Engineer: The target is the bacterial co-chaperonin GroES: MPRTKSETAKQVEVRPLGDRVLIRPLEETESMRGGLYIPDTAKEKPQQGEVLAVGPGRIEDGKRILMEVEVGQRVLYGKYTGSELTLNDEQLLFVRESEILAVVS

The starting minibinder is: GEEELEEALDRLFARLAAYMLSRRFRRRLRRLIRRYGLDREIARLVAEYRARRRFRRRLRGFGLSPRQRRLMRRRIRETARRAFREIRDDLYGQ

In silico complex, binder last:
Amino acid sequence: MPRTKSETAKQVEVRPLGDRVLIRPLEETESMRGGLYIPDTAKEKPQQGEVLAVGPGRIEDGKRILMEVEVGQRVLYGKYTGSELTLNDEQLLFVRESEILAVVS
Amino acid sequence: GEEELEEALDRLFARLAAYMLSRRFRRRLRRLIRRYGLDREIARLVAEYRARRRFRRRLRGFGLSPRQRRLMRRRIRETARRAFREIRDDLYGQ
């Protein structure tokens, strides 16, 4: 049931479909804490984010392909991948699992 | 039986190790390292993640329990970590 008091913002929930993952991008300074080395020849800077929600996995040959990421994990992904959205005053990102480069923690 | 399952899994993990030592895998990982400027520690995590994603498709037919899947994910990570150590110097120019 929704809350009756208008001053408490109702949080909108989004559940990714298929193999999509909802990510909260980490601030640039927070991403730099991991000691990531970027050589001068790098074409683009990878980004880190926190997994907020995970789709059920895509169907292949009639079978569900389990997702390799879980809510709460920190992941590395390529800048400007996926679809941006604003939810509850936060800038979030949908990416496909294949656009994730690694689970960092 | 159960011994047949273990033997099939052992063969799959041997294939995982061979895959990660392959020239194709090294070329793909080198491309990511160059594109994103990944250091050795991040490259290891990328390699482990890609191995887990690739190998999960081959495990889907074994009917594993949640506990078995957790154990298999751990074994995949350990296998991938060992394989990465074997190729690390090649990836970074030594």

All structures and changes in binding here are computed predictions rather than laboratory measurements.

How does the binder fare with p.Asp39Lys/p.Arg53Gln/p.Arg60Val?

Analyst: This mutant is strongly disfavored by the calculation. In the starting binder, loop residue Asp39 grazes target Gly35, Leu36 and Tyr37. On helix 3, Arg53 rests against target Glu68 and Ser98, and Arg60 against target Ile65. The mutant has no reliable placement, so there are no new contacts to show which substitution is responsible.

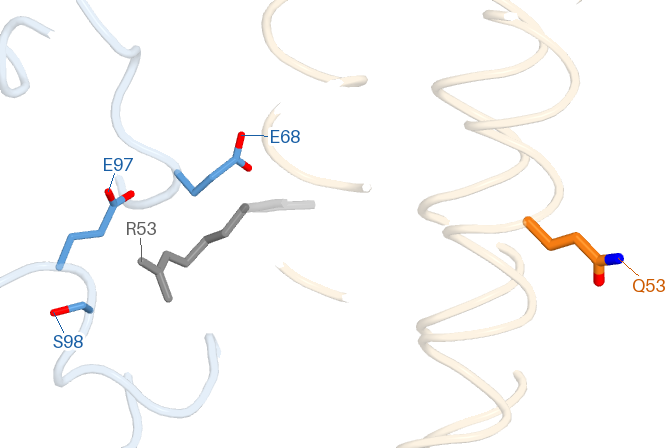
Binder p.Arg53Gln overlaid on the parent pose, with the old side chain gray, the new one orange, and target Glu68, Glu97 and Ser98 blue. Only one of the repeated predictions is pictured each time, with dashes for its possible hydrogen bonds; the text counts only contacts that most of the models share.

Engineer: What about p.Leu32Ile/p.Asp39Trp/p.Arg69Ile?

Analyst: It is predicted to weaken binding greatly. Binder Leu32, on helix 2, only brushes target Leu101, while Arg69, on helix 4, lies against target Leu66. Two beta-branched residues in helices and a bulky loop tryptophan might all be awkward, but without a dependable pose the cause stays open.

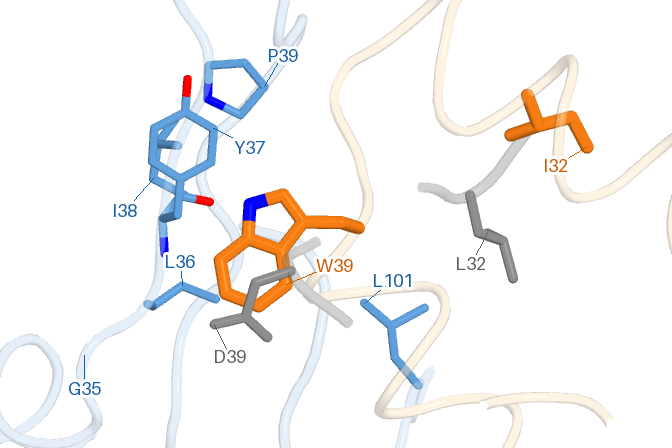
Binder p.Asp39Trp and p.Leu32Ile overlaid on the parent pose, near target Gly35 to Pro39 and Leu101.

Engineer: What does p.Arg35His do?

Analyst: The modelled interaction gets much weaker. Binder Arg35, on helix 2, forms a salt bridge with target Glu44, and its backbone hydrogen-bonds to the backbones of target Lys43 and Glu44. With histidine, no convincing complex emerges. Being shorter and mostly neutral, it probably cannot replace the charge pairing.

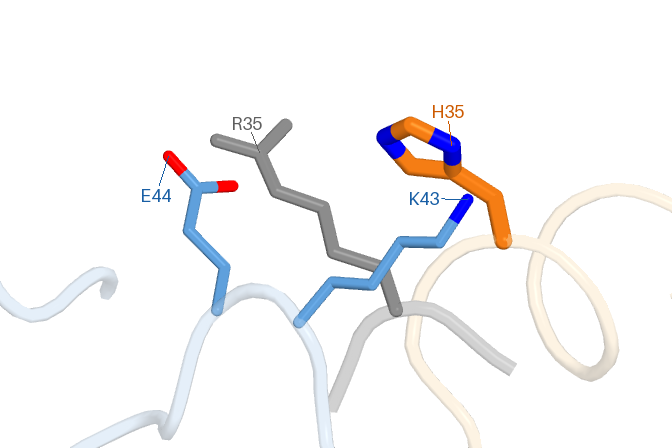
Binder p.Arg35His beside target Lys43 and Glu44.

Engineer: And p.Ala43Gly/p.Arg60Phe/p.Gly61Asp, all on helix 3?

Analyst: That mutant is far less likely to bind, by the model. Binder Ala43 and Gly61 have no consistent target partner, whereas Arg60 meets target Ile65. The mutant's position is uncertain. Glycine at 43 could loosen the helix, but that cannot be separated from the other substitutions.

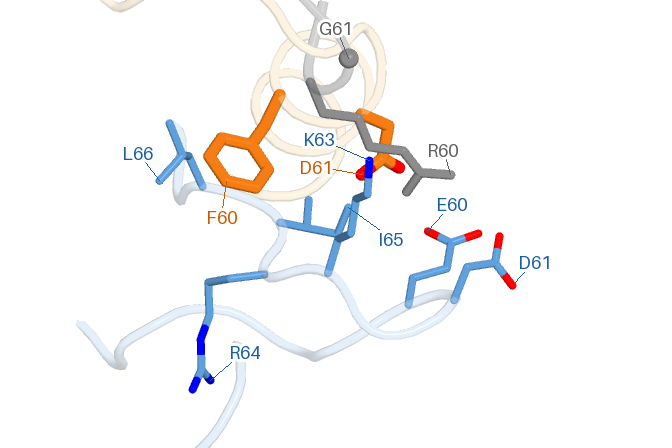
Binder p.Arg60Phe and p.Gly61Asp overlaid on the parent pose, near target Glu60, Asp61 and Lys63 to Leu66.

Engineer: How does p.Tyr36Ser come out?

Analyst: It is computed to be highly unfavorable. Binder Tyr36, on helix 2, nestles among target Glu44, Pro46, Gly78 and Leu101, bridging several stretches of the target chain. Serine yields no trustworthy pose, which suggests that a small hydroxyl side chain cannot stand in for the broad ring.

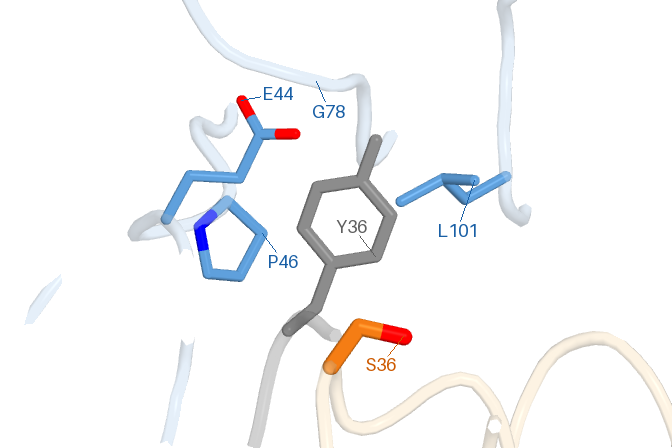
Binder p.Tyr36Ser overlaid on the parent pose, with target Glu44, Pro46, Gly78 and Leu101.

Engineer: What happens with p.Leu32Tyr/p.Tyr49His/p.Arg53Gln?

Analyst: The calculation strongly disfavors it, so the starting design remains the parent sequence. Binder Tyr49, on helix 3, covers target Ile100 through Val103 and hydrogen-bonds to the backbone of target Glu97. His49 bonds to the Ile100 backbone instead and no longer reaches Val103. Binder Gln53 trades contact with target Glu68 and Ser98 for a bond to the Glu97 backbone, and Tyr32 sits more fully against target Leu101. Binder Arg69 also loses target Leu66. The smaller ring at 49 may contribute, though it is not isolated here.

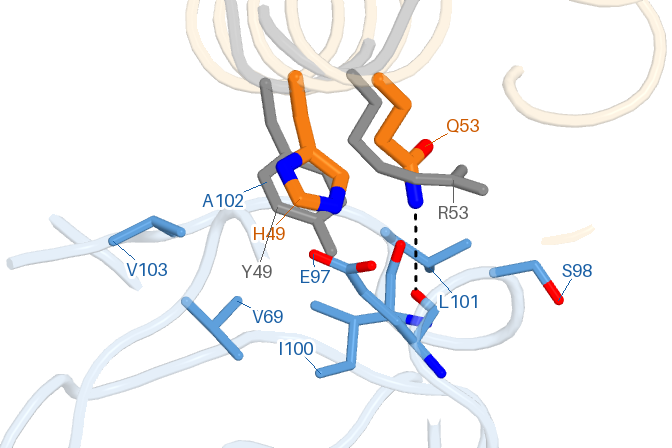
Binder p.Tyr49His and p.Arg53Gln with target Val69, Glu97, Ser98 and Ile100 to Val103.

Engineer: What about p.Arg60Glu?

Analyst: It is predicted to strengthen binding, and this mutant becomes the parent sequence. Binder residue 60 shifts its contact from target Ile65 to Leu66. Nearby, binder Arg57 gains a salt bridge with target Asp61 and is no longer close to the like charge of target Arg58. Removing a positive charge from this arginine-rich part of helix 3 plausibly lets Arg57 settle among more suitable partners.

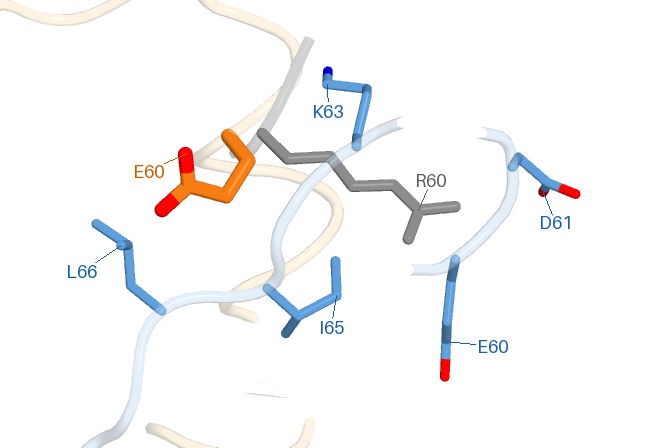
Binder p.Arg60Glu with target Glu60, Asp61, Lys63, Ile65 and Leu66.

Engineer: How does p.Tyr36Pro do on that background?

Analyst: By the model, it is much less likely to bind. The ring that lay among target Glu44, Pro46, Gly78 and Leu101 is gone, and the binder cannot be placed reliably. Proline may also distort helix 2, but since serine fares badly too, losing the ring is the simpler shared explanation.

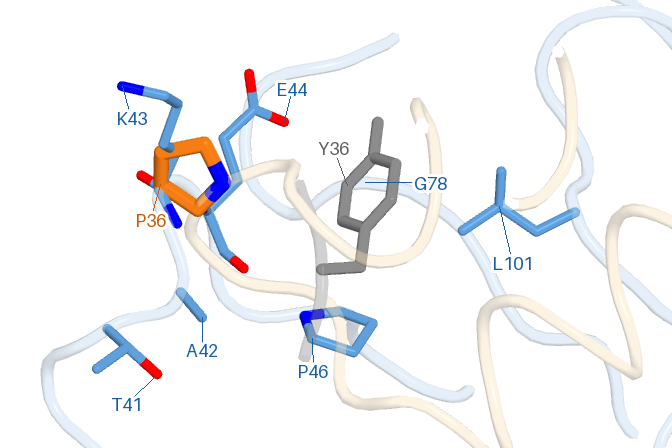
Binder p.Tyr36Pro overlaid on the parent pose, near target Thr41 to Glu44, Pro46, Gly78 and Leu101.

Engineer: And p.Arg53Leu/p.Arg54His/p.Glu60Thr?

Analyst: The modelled interaction gets stronger, and all three substitutions pass into the parent sequence. Beforehand, binder Arg53 touches target Glu68, Glu97 and Ser98, forming a salt bridge with Glu97. Leu53 gives up that bridge but still lies against both glutamates, presumably along their nonpolar stems. Binder Arg50 gains a hydrogen bond to the backbone of target Ser98. Binder residue 60 moves from target Leu66 to Lys63, and Arg57 loses its bridge to target Asp61. Binder position 54 has no lasting contact either way. No single substitution can take the credit, but those two salt bridges appear dispensable here.

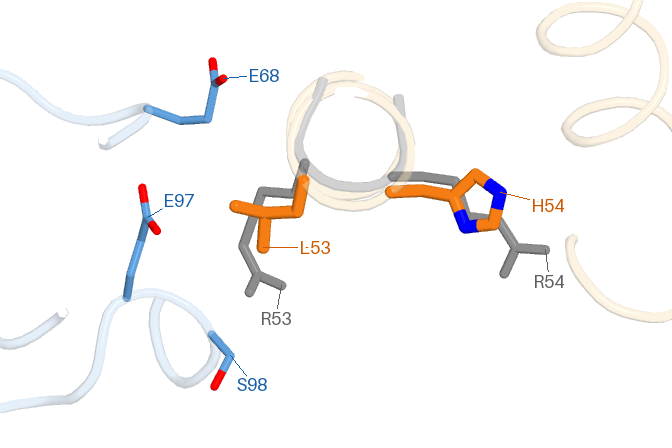
Binder p.Arg53Leu and p.Arg54His with target Glu68, Glu97 and Ser98.

Engineer: What comes of p.Tyr36Pro/p.Tyr49Phe/p.Arg50Gln?

Analyst: This combination is computed to be very unfavorable. It removes the binder's Tyr36 ring, the Tyr49 hydroxyl that bonds to the backbone of target Glu97, and the arginine that bonds to the backbone of target Ser98. No credible pose remains. Proline at 36 is already damaging alone, so this says little about the other two.

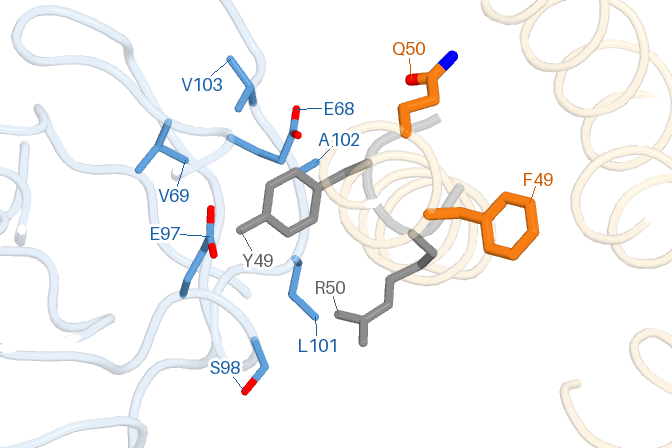
Binder p.Tyr49Phe and p.Arg50Gln overlaid on the parent pose, with target Glu68, Val69, Glu97, Ser98 and Leu101 to Val103.

Engineer: How about p.Leu32Ile/p.Tyr49Phe/p.Leu71Ala?

Analyst: It is predicted to weaken binding sharply. In the parent sequence, Leu32 skims target Leu101, and Leu71 on helix 4 has no regular target contact. Tyr49 is much more involved, meeting target Val69 as well as Glu97 and Ile100 through Val103. That makes it the likeliest cause, although the mutant has no settled pose and the leucines could matter for folding.

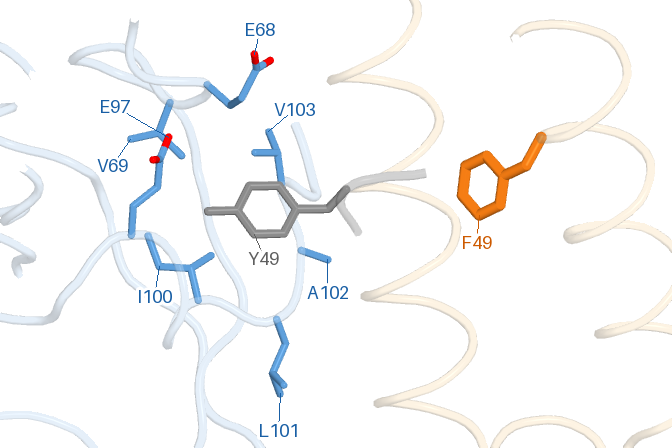
Binder p.Tyr49Phe overlaid on the parent pose, near target Glu68, Val69, Glu97 and Ile100 to Val103.

Engineer: What does p.Ile42Gln do?

Analyst: Predicted binding is about the same, and the parent sequence stays. Binder Ile42, on helix 3, only just reaches target Leu76, while glutamine makes fuller contact with it. Meanwhile, binder Arg35 loses its backbone hydrogen bonds to target Lys43 and Glu44. The gain and loss may offset each other.

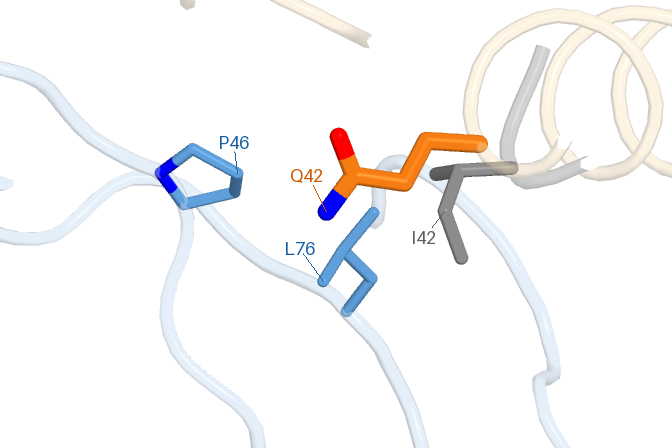
Binder p.Ile42Gln with target Pro46 and Leu76.

Engineer: And p.Tyr36Pro alone, on the current parent sequence?

Analyst: It is again heavily disfavored by the calculation. Binder Tyr36 still occupies the site around target Pro46 and Leu101, and proline leaves no well-defined complex. The substitutions carried forward on helix 3 evidently do not compensate for losing this ring.

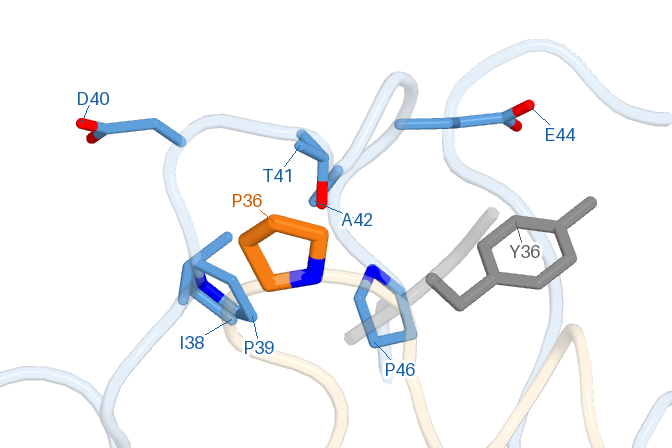
Binder p.Tyr36Pro overlaid on the parent pose, near target Ile38 to Ala42, Glu44 and Pro46.

Engineer: What about p.Tyr49Phe by itself?

Analyst: The modelled interaction becomes far weaker. Phenylalanine keeps a ring that could cover target Val69 and Ile100 through Val103, yet the binder has no reliable placement. Only the hydroxyl is missing, which points to its hydrogen bond with the backbone of target Glu97. Such a directional bond may fix the ring's position on an otherwise nonpolar patch.

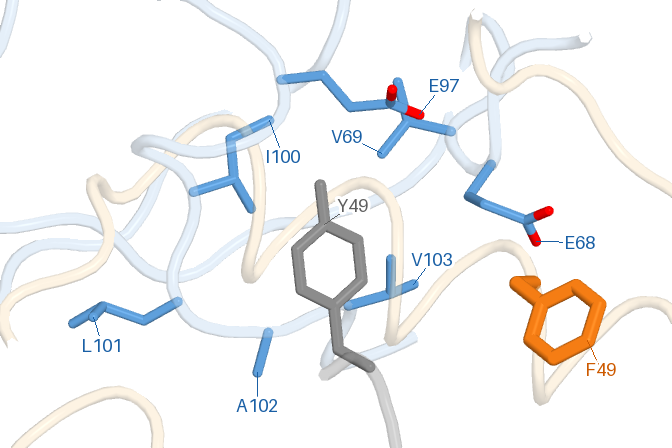
Binder p.Tyr49Phe overlaid on the parent pose, with target Glu68, Val69, Glu97 and Ile100 to Val103.

Engineer: How does p.Thr60Gln fare?

Analyst: It is computed to be roughly neutral and is not carried forward. Binder Thr60 leans on target Lys63, whereas the longer glutamine touches target Leu66 and hydrogen-bonds to the backbones of target Arg64 and Leu66. Binder Arg57 regains its salt bridge with target Asp61, but binder Arg56 comes close to target Arg58. That repulsion may cancel the benefit of the added bonds.

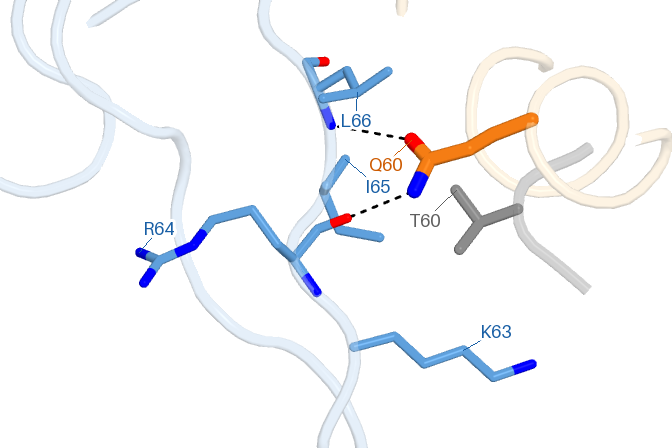
Binder p.Thr60Gln with target Lys63, Arg64, Ile65 and Leu66.

Engineer: What happens with p.Tyr36Pro/p.Leu45His/p.Arg73His?

Analyst: The mutant is far less likely to bind, by the model. Besides the Tyr36 ring, it replaces binder Leu45, which sits against target Val104 from helix 3, and Arg73, which forms a salt bridge with target Glu70 from helix 4. Its pose is unresolved. The proline alone could explain the outcome, so the cost of either histidine is unknown.

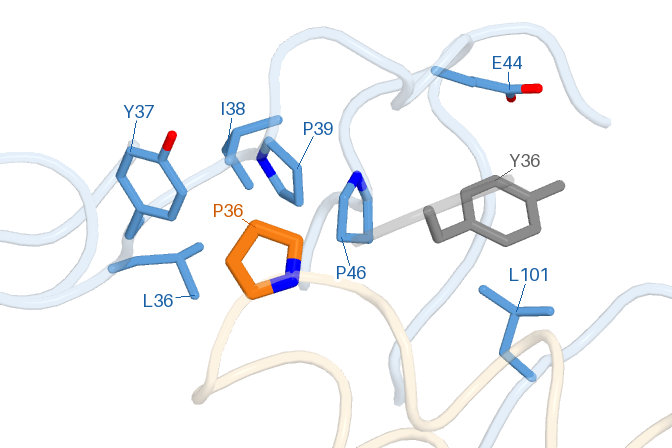
Binder p.Tyr36Pro overlaid on the parent pose, near target Leu36 to Pro39, Glu44, Pro46 and Leu101.

Engineer: Which design comes out best overall?

Analyst: The one carrying p.Arg53Leu/p.Arg54His/p.Arg60Thr relative to the start. The calculation favors it greatly over the starting design, and its interface is predicted with confidence.

Its sequence is: GEEELEEALDRLFARLAAYMLSRRFRRRLRRLIRRYGLDREIARLVAEYRARLHFRRRLTGFGLSPRQRRLMRRRIRETARRAFREIRDDLYGQ

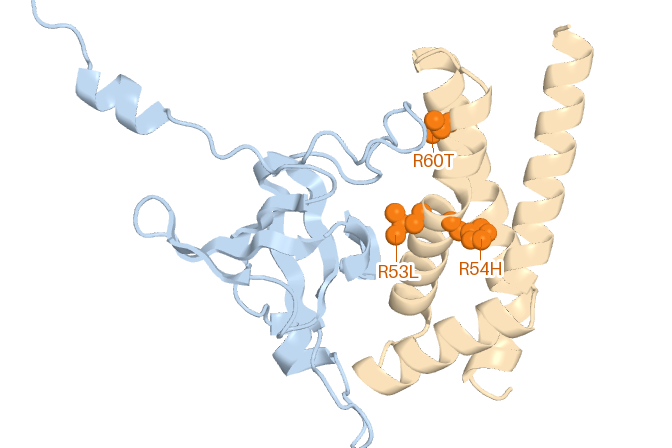
The whole final complex, with the target pale blue, the binder pale orange, and side chains that differ from the start as orange spheres.

Engineer: So what does this target want from a binder?

Analyst: The predictions favor two tyrosines and an arginine, each supported by single substitutions. Binder Tyr36 supplies a broad ring among target Glu44, Pro46, Gly78 and Leu101. Tyr49 supplies a ring for target Val69 and Ile100 through Val103, plus a hydroxyl for the Glu97 backbone. Arg35 offers a long, positive side chain to target Glu44.

Around these, the best model sets nonpolar binder Leu45 and Val46 against target Val104 and Leu101. It also pairs binder Arg52, Arg56, Arg57 and Arg73 with target Glu68, Glu97, Glu60 and Glu70, respectively, though none of these positions is tested alone. Positive charge is not favored everywhere: binder position 53 accepts leucine within a favored combination, and position 60 does better with glutamate than arginine, with threonine and glutamine about equal in the final background.

The predictions argue against serine or proline at binder position 36, phenylalanine at 49 and histidine at 35. Extra contacts at 42 or 60 bring no computed gain when they come with lost backbone bonds or with like charges drawn together.